The target is the ribonuclease VapC from Actinomycetes.

Target sequence: MGRRAPGGRRDLRARRSADRRVGAGQAPVTATSRILLDTSVVIDMGSVDLGAHASAPAALSTVTIAELSYGLDVDDPVERLARSRRLERALTAFEILPFDVDAARLYGTLASLVRHNGRNPRPRRLDLQIAATAAAHRLPLLTRNPADFVDVVRVVEVIEI

Starting binder: MSKFKYDGFEFNDSEEEAFIYFAKATIAAQKRQGYSPKEIKEAIEAAYEFFKEFVKDKRERNQ

Computed backbone of the complex, before any changes:
């Protein structure tokens, strides 16, 4: 019964971008590795079936936490309570990955890919910041809205649920 | 009540409240998860820059 925090942090923070061979002992990162959830999955967590990913360790970007925190500003007190409870569960249930300098640099790259394909990155800014977090930490991104990430699948693995 | 100022960017009251809540919640979670104070500081500083962009983007849509 080993009890390890989801973010056995020093080990899980394997060298960023400097060495793509982090998993050199075993198979490449696959469906059994950690996953990053986008905000759409967190919002619908009670009604979403994670399927094959249900036992995978899950993480969130600090960008998702910011989005959920901003979303508490609603008029309906019952809805506000429900959103507050969801945010509190997310903060305790998942590792919260920093949006660090590497993620910020990757966001610039993702925004450029969106522009290169003739689309405006600004309406999807939060989505791209979350995808950049996944890319910086070399995690697949689980989403309810894979179309939002079509331009960046060269850089981040996107999994629909 | 005075507005939050870090680099001259001014949040209105609701924006400031949202950022402060975000910062407090994130710091608490990452401390519990064993991140160092330096790692947390860097993460909050980077997120602050993106929070400014989020606020600017929302203001533009509301004009």
């Amino acid at each position: 019964m080993g009890r390890r925090a989801p973010g056995g942090r020093r080990d899980l923070r394997a060298r960023r971008s400097a060495d793509r061979r982090v998993g050199a002992g075993q198979a490449p990162v696959t469906a059994t590795s950690r996953i990053l959830l986008d905000t759409s999955v967190v919002i619908d967590m009670g009604s979403v079936d994670l399927g094959a990913h249900a036992s995978a360790p899950a993480a969130l970007s600090t960008v998702t936490i910011a989005e959920l925190s901003y979303g508490l500003d609603v008029d309906d007190p019952v809805e506000r309570l429900a959103r507050s409870r969801r945010l509190e569960r997310a903060l305790t249930a998942f590792e919260i990955l920093p949006f660090d300098v590497d993620a910020a640099r990757l966001y610039g790259t993702l925004a450029s890919l969106v522009r290169h394909n003739g689309r405006n990155p600004r309406p999807r800014r939060l989505d791209l910041q979350i995808a950049a977090t996944a890319a910086a930490h070399r995690l697949p991104l689980l989403t309810r809205n894979p179309a939002d990430f079509v331009d960046v699948v060269r850089v981040v693995e996107v999994i629909e649920i | 009540m005075s507005k939050f100022k870090y680099d001259g960017f001014e949040f209105n009251d609701s924006e400031e409240e949202a950022f402060i809540y975000f910062a407090k919640a994130t710091i608490a979670a990452q401390k519990r998860q064993g991140y160092s104070p330096k790692e947390i500081k860097e993460a909050i500083e980077a997120a602050y820059e993106f929070f400014k962009e989020f606020v600017k983007d929302k203001r533009e849509r509301n004009q």

All structures and effects described here are computational predictions, not measurements.

Round 1 mutates Ala47 to Ile, Phe51 to Leu and Phe54 to Tyr in the binder's second helix. The starting design has no reliable placement on the target, so its contacts are unknown. Is the variant better, worse or equivalent?

Prediction: A worse binder. It is no easier to place, and the starting design remains the current lead.

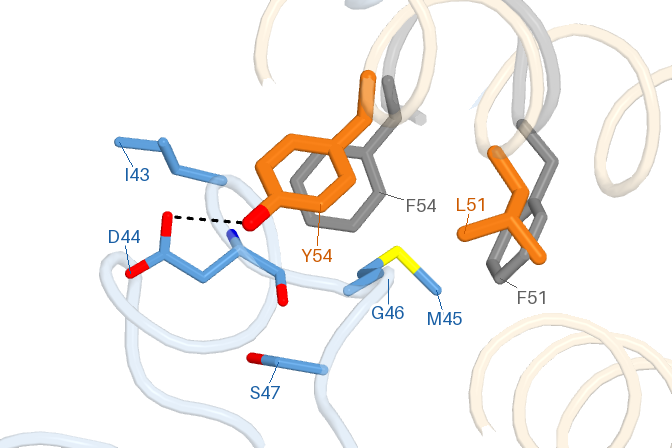
Phe51 to Leu and Phe54 to Tyr near target residues Ile43 to Ser47, with the old binder superimposed; old side chains are gray, new ones orange and target residues blue. The close-ups each come from a single predicted structure, whose polar contacts are dashed; the text counts only contacts that most of the models share.

What happens to binding with Ala25 to Asp in the first helix, plus Glu39 to Lys and Phe51 to Val in the second?

Prediction: Binding decreases. With the docking still uncertain, no contact explains why.

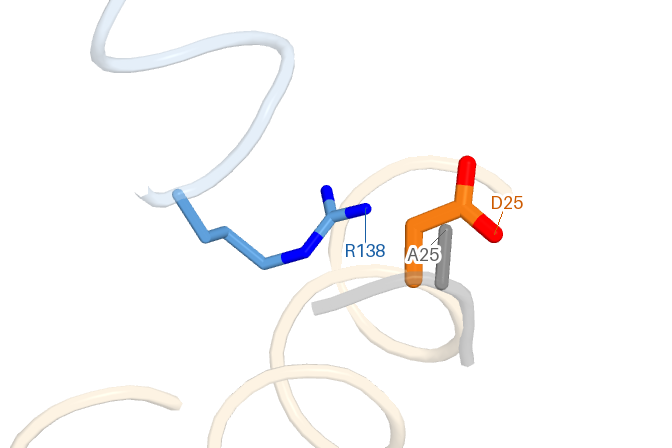
Ala25 to Asp near target Arg138, with the old binder superimposed.

Do Tyr21 to Trp in the first helix and Glu53 to Arg and Phe54 to Ile in the second make the binder stick better?

Prediction: No, they make binding worse, and no dependable interface emerges.

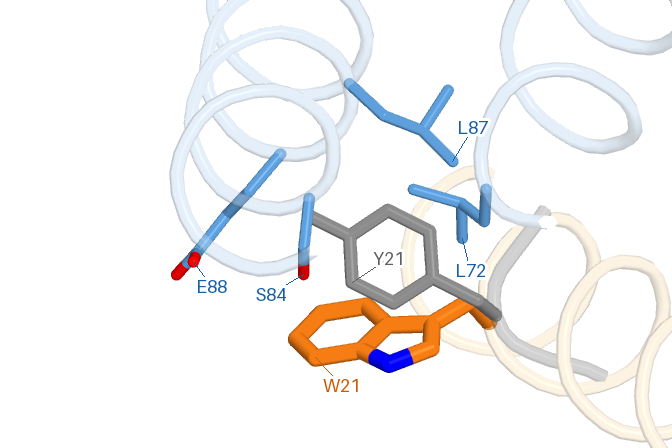
Tyr21 to Trp near target Leu72, Leu87 and Glu88, with the old binder superimposed.

If the first helix carried Phe22 to Lys, would binding get stronger?

Prediction: No, it would weaken. The placement stays unresolved, though replacing a hydrophobic ring with a charge could cost packing.

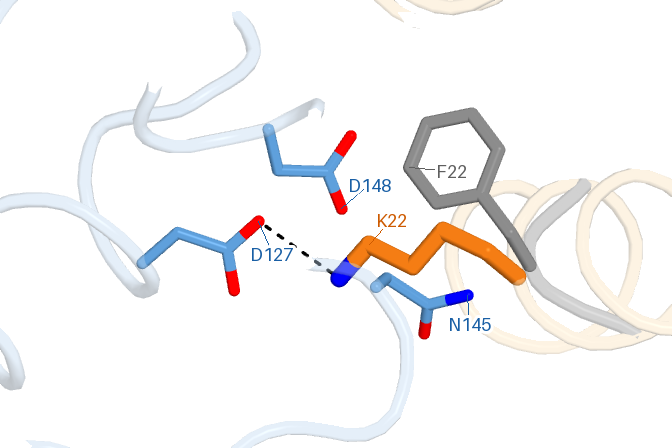
Phe22 to Lys near target Asp127, Asn145 and Asp148, with the old binder superimposed.

Is Glu39 to Trp, in the second helix, better, worse or equivalent?

Prediction: Worse. Trading the acid for a large aromatic ring gives the binder no definite site.

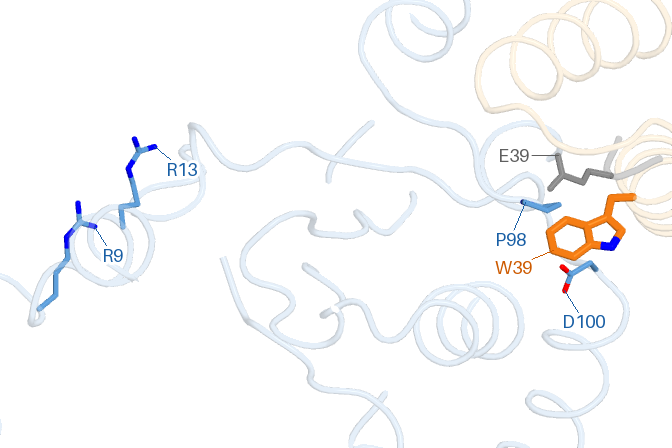
Glu39 to Trp near target Arg9, Arg13, Pro98 and Asp100.

How does binding respond to Ala29 to Asp and Arg32 to Ala in the first helix, with Ala43 to Gly in the second?

Prediction: It decreases. Glycine can destabilize a helix, but without trustworthy contacts the cause is open.

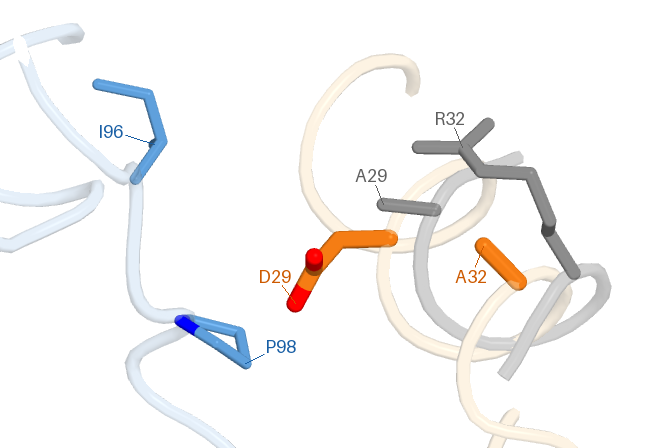
Ala29 to Asp and Arg32 to Ala near target Ile96 and Pro98, with the old binder superimposed.

Does Phe22 to Asn, in the first helix, help the binder stick?

Prediction: No, it makes binding worse. The docking remains doubtful, but losses with both Lys and Asn suggest that this position prefers a hydrophobic side chain.

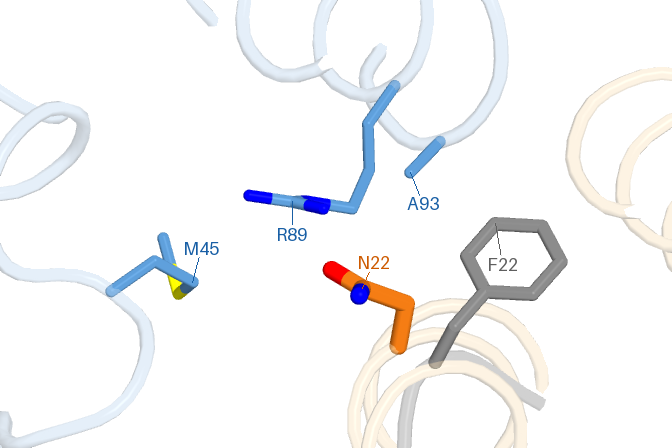
Phe22 to Asn near target Met45, Arg89 and Ala93, with the old binder superimposed.

Would binding strengthen with Ala18 to Phe in the first helix, Tyr35 to Gln in the connecting loop and Lys58 to Leu in the second helix?

Prediction: No, it would weaken, again without a credible structure to explain it.

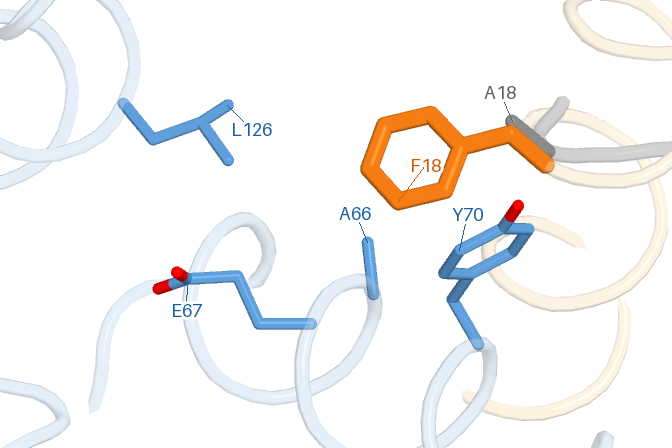
Ala18 to Phe near target Ala66, Glu67, Tyr70 and Leu126, with the old binder superimposed.

Do Tyr35 to Phe in the loop, with Phe50 to Leu and Phe51 to Tyr in the second helix, give a better, worse or equivalent binder?

Prediction: A worse binder, whose position is still uncertain. The starting design stays the current lead.

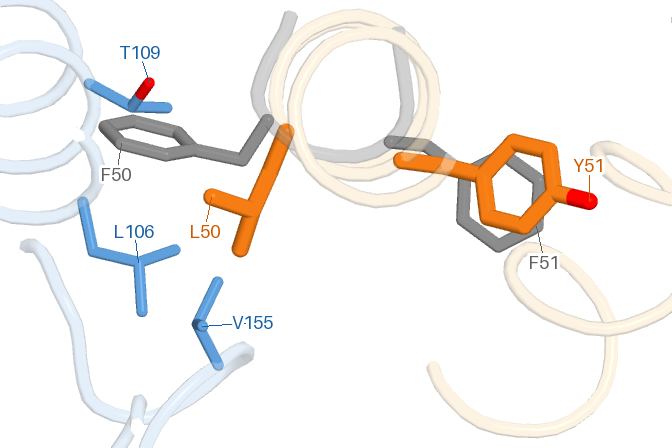
Phe50 to Leu and Phe51 to Tyr near target Leu106, Thr109 and Val155, with the old binder superimposed.

What does Tyr21 to Ile, in the first helix, do to binding?

Prediction: Binding increases greatly, and this variant becomes the current lead. The binder now has a well-defined site, with Ile21 against Ser69 and Leu87 on the target's helices. A compact, branched hydrophobic side chain probably fits here more easily than a bulky ring.

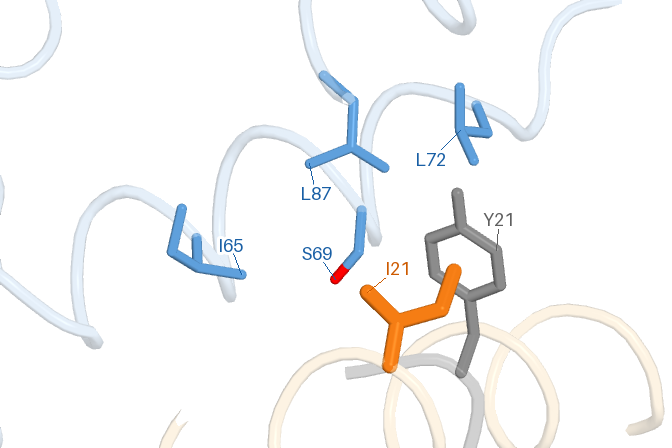
Tyr21 to Ile near target Ile65, Ser69, Leu72 and Leu87.

Ile21 rests on target Ser69 and Leu87, and Gln30, also in the first helix, on target Pro98. Do Ile21 to Tyr and Gln30 to Ala make the binder stick better?

Prediction: No, they make binding far worse. Tyr21 keeps those neighbors, reaches target Leu72 and Leu91 and hydrogen bonds to target Glu88, while binder Phe50 gains target Leu126. Ala30 loses Pro98. The added contacts do not explain the drop, and although it agrees with the earlier preference for Ile21, either mutation may contribute.

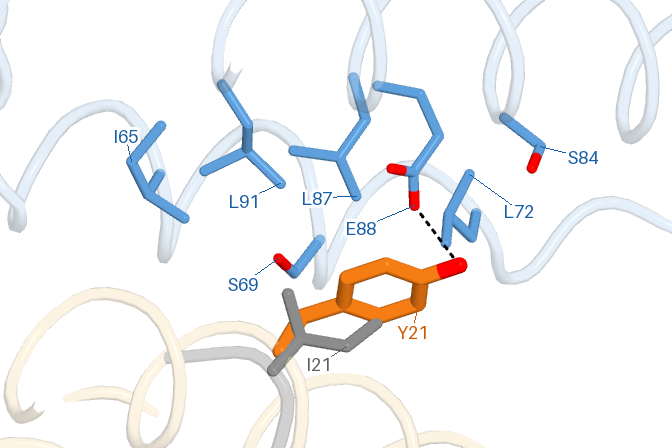
Ile21 to Tyr near target Ser69, Leu72, Leu87, Glu88 and Leu91.

Binder Ala18 touches target Ser69 and hydrogen bonds to it through the backbone, while Lys58 lies against target Tyr70. Would Ala18 to Asp and Lys58 to Leu strengthen binding?

Prediction: No, it would weaken sharply. The binder docks differently, with Asp18 forming a salt bridge to target Arg154 and Leu58 meeting target Glu157. A charge at the close approach to Ser69 may be hard to accommodate, though Asp18 is not tested alone.

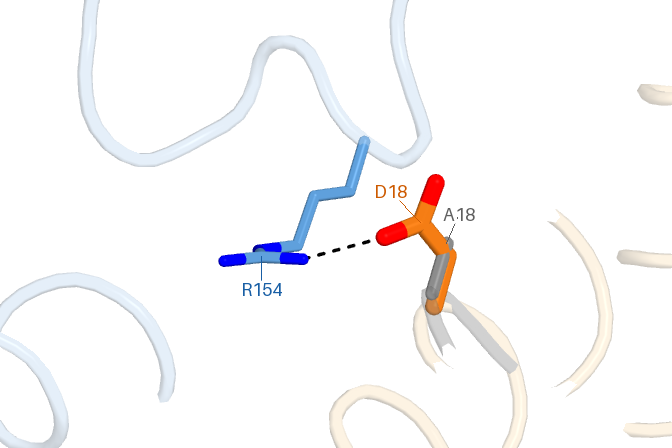
Ala18 to Asp near target Arg154, with the old binder superimposed.

Binder Phe54 nestles among target Ala66, Glu67, Tyr70 and Leu126. Is Phe54 to Trp better, worse or equivalent?

Prediction: Far worse. The binder can no longer be placed reliably, which suggests that the larger ring does not fit a space suited to phenylalanine.

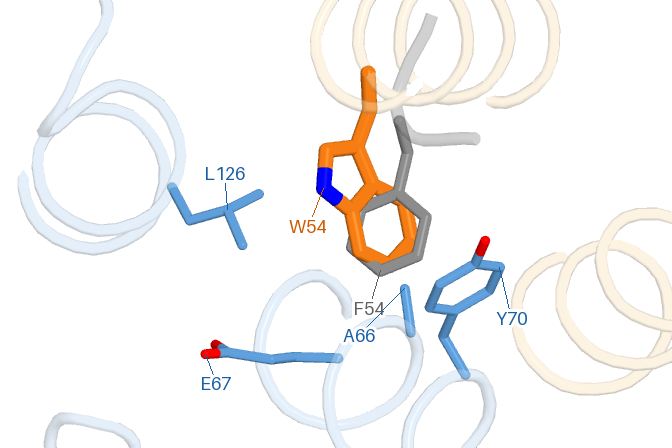
Phe54 to Trp near target Ala66, Glu67, Tyr70 and Leu126.

Arg32, in the binder's first helix, hydrogen bonds to the backbone of target Ile96, and Glu53, in the second, grazes target Arg125. What happens with Arg32 to Gln and Glu53 to Asp?

Prediction: Binding increases, and both mutations enter the current lead. Gln32 has no lasting target contact, and Asp53 still only brushes Arg125. The contacts do not account for the gain, but the lost hydrogen bond appears dispensable.

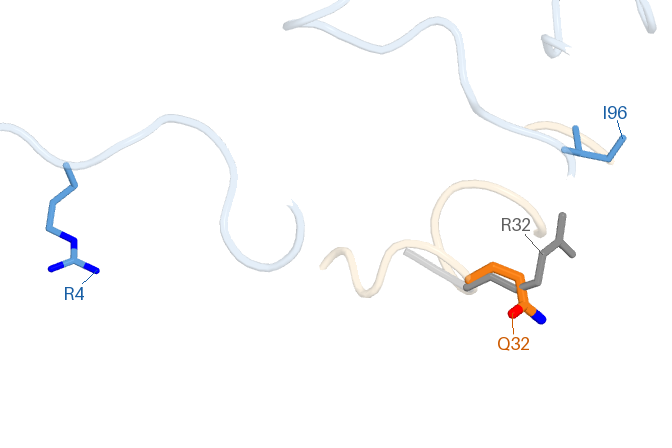
Arg32 to Gln near target Arg4 and Ile96.

Binder Glu15 just reaches target Tyr70, Lys58 leans on that same ring, and Arg61 hydrogen bonds to the backbone of target Pro123. Do Glu15 to Arg, Lys58 to Glu and Arg61 to Tyr improve binding?

Prediction: No, they make it far worse, and the docking becomes uncertain. Disturbing the contacts around Tyr70 and Pro123 is a plausible cause, but the mutations cannot be separated.

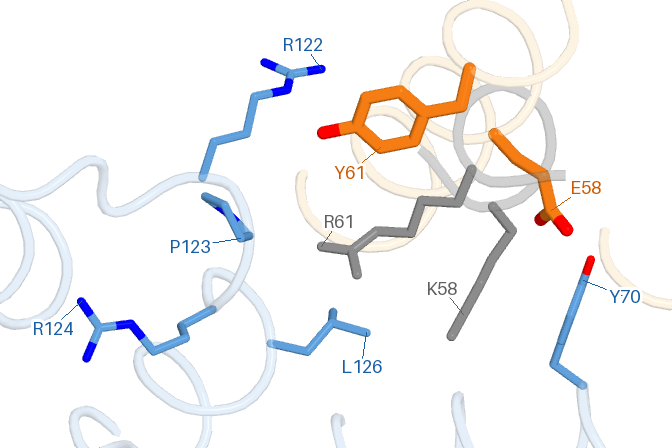
Lys58 to Glu and Arg61 to Tyr near target Tyr70, Arg122, Pro123 and Leu126, with the variant superimposed on the earlier design.

Binder Glu17 and Ala46 make no consistent target contact, while Gln30 sits on target Pro98. Would Glu17 to Lys, Gln30 to Ser and Ala46 to Val strengthen binding?

Prediction: Yes, it would get stronger, and all three join the current lead. Lys17 stays off the interface and Ser30 only skims Pro98, but Val46, in the second helix, now meets target Phe99, Asp100 and Val101. Its branched side chain may fill space that alanine leaves empty, though its share of the gain is not isolated.

Other contacts shift too. Binder Ala29 gains target Leu97, Tyr35 gains target Pro98, and Gln33 trades Pro98 for a hydrogen bond to target Glu95. Binder Ala25 leaves target Ile65, and Ala18 loses its hydrogen bond to target Ser69.

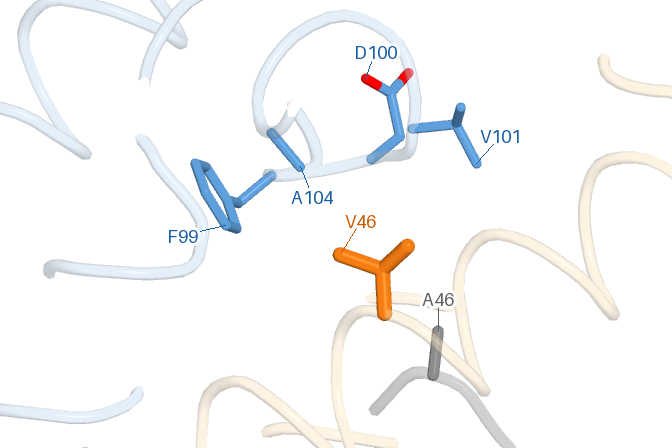
Ala46 to Val near target Phe99, Asp100, Val101 and Ala104.

Glu42, in the binder's second helix, makes glancing contact with target Val101. Is Glu42 to Leu better, worse or equivalent?

Prediction: About equivalent, so the current lead is unchanged. Leu42 is just as marginal, probably too far out to bury much hydrophobic surface.

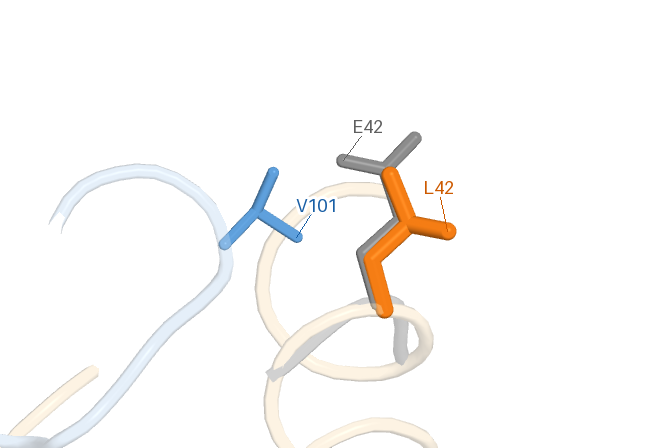
Glu42 to Leu near target Val101.

Binder Gln33 hydrogen bonds to Glu95 and touches Leu97 on a target strand, while Phe54 contacts target Glu67, Tyr70 and Leu126. What happens with Gln33 to Arg and Phe54 to Arg?

Prediction: Binding decreases greatly. Arg33 loses Glu95 but forms a salt bridge with target Asp19, hydrogen bonds to target His137 and touches target Leu97 and Pro98. Arg54 pairs with Glu67 and keeps Leu126, while binder Phe51 takes over Tyr70. However, Arg33 lies close to target Arg34, and Arg54 to target Arg125. Repulsion and the loss of the aromatic ring may outweigh the new salt bridges.

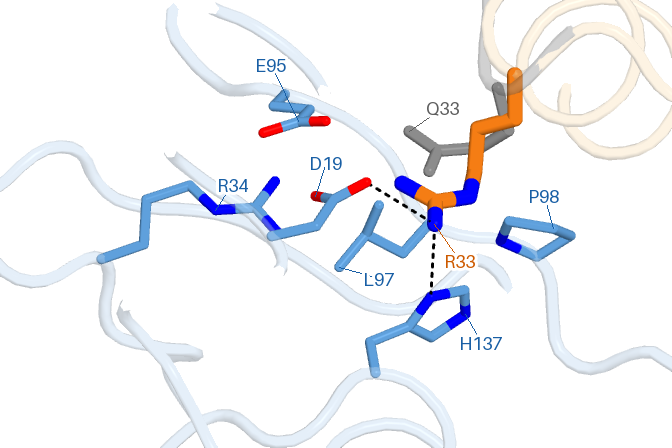
Gln33 to Arg near target Asp19, Arg34, Glu95, Leu97 and His137.

Along the binder's second helix, Ala43 grazes target Asp100, Glu49 has no regular partner and Asp53 brushes target Arg125. Do Ala43 to Thr, Glu49 to Asn and Asp53 to Glu make the binder stick better?

Prediction: No, binding stays roughly where it was, and the mutations are not kept. Thr43 presses against Asp100, the longer Glu53 forms a salt bridge with Arg125, and binder Phe54 gains target Ala66. These additions may be worth little, or may be offset by other effects of the mutations.

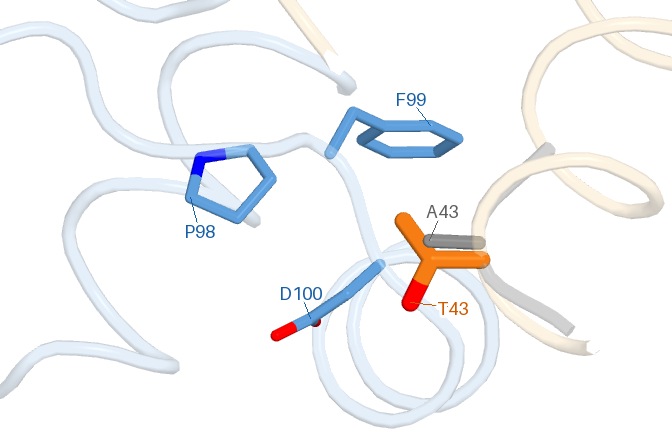
Ala43 to Thr near target Pro98, Phe99 and Asp100.

The best design overall comes from round 16 and carries Glu17 to Lys, Tyr21 to Ile, Gln30 to Ser, Arg32 to Gln, Ala46 to Val and Glu53 to Asp. It is predicted to bind far better than the start, with a confidently modelled interface.

Final binder: MSKFKYDGFEFNDSEEKAFIIFAKATIAASKQQGYSPKEIKEAIEVAYEFFKDFVKDKRERNQ

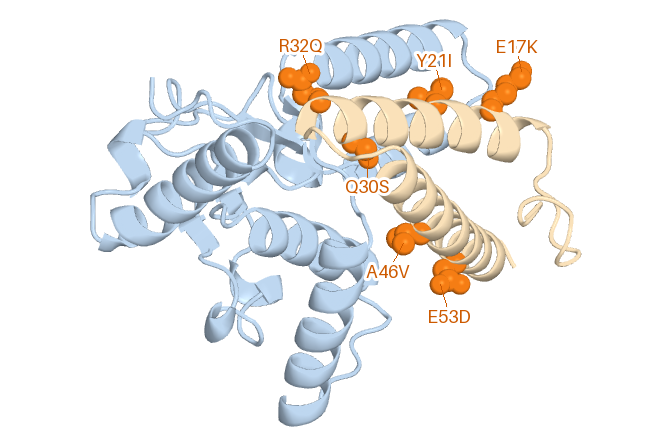
The final complex, with the target pale blue, the binder pale orange and side chains that differ from the start as orange spheres.

What does this target want from a binder? The predictions favor a hydrophobic center with closely matched side chains. The best evidence is for Ile21 against target Ser69 and Leu87, and Phe54 against target Glu67, Tyr70 and Leu126. Binder Phe22, Phe50 and Phe51 gather around target Ala66, with Phe50 also reaching target Val63, Phe99, Leu126 and Gln129. Val46 extends the packing to target Val101, while small Ala18 and Ala29 sit against target Ser69 and the Ile96 to Pro98 stretch, respectively.

Polar residues complete the modelled interface. Binder Ser14, Gln33 and Tyr35 hydrogen bond to target Asp73, Glu95 and Asp100, respectively, and Lys58 lies on target Tyr70. Acidic Asp57 and Glu60 pair with target Arg122, and Asp57 also with target Arg125.

The predictions argue against Tyr at binder position 21, Trp at 54 and polar replacements at 22. Less directly, they discourage Asp at 18, replacing Lys58, and putting arginines beside the target's own. Extra contacts alone do not guarantee stronger predicted binding.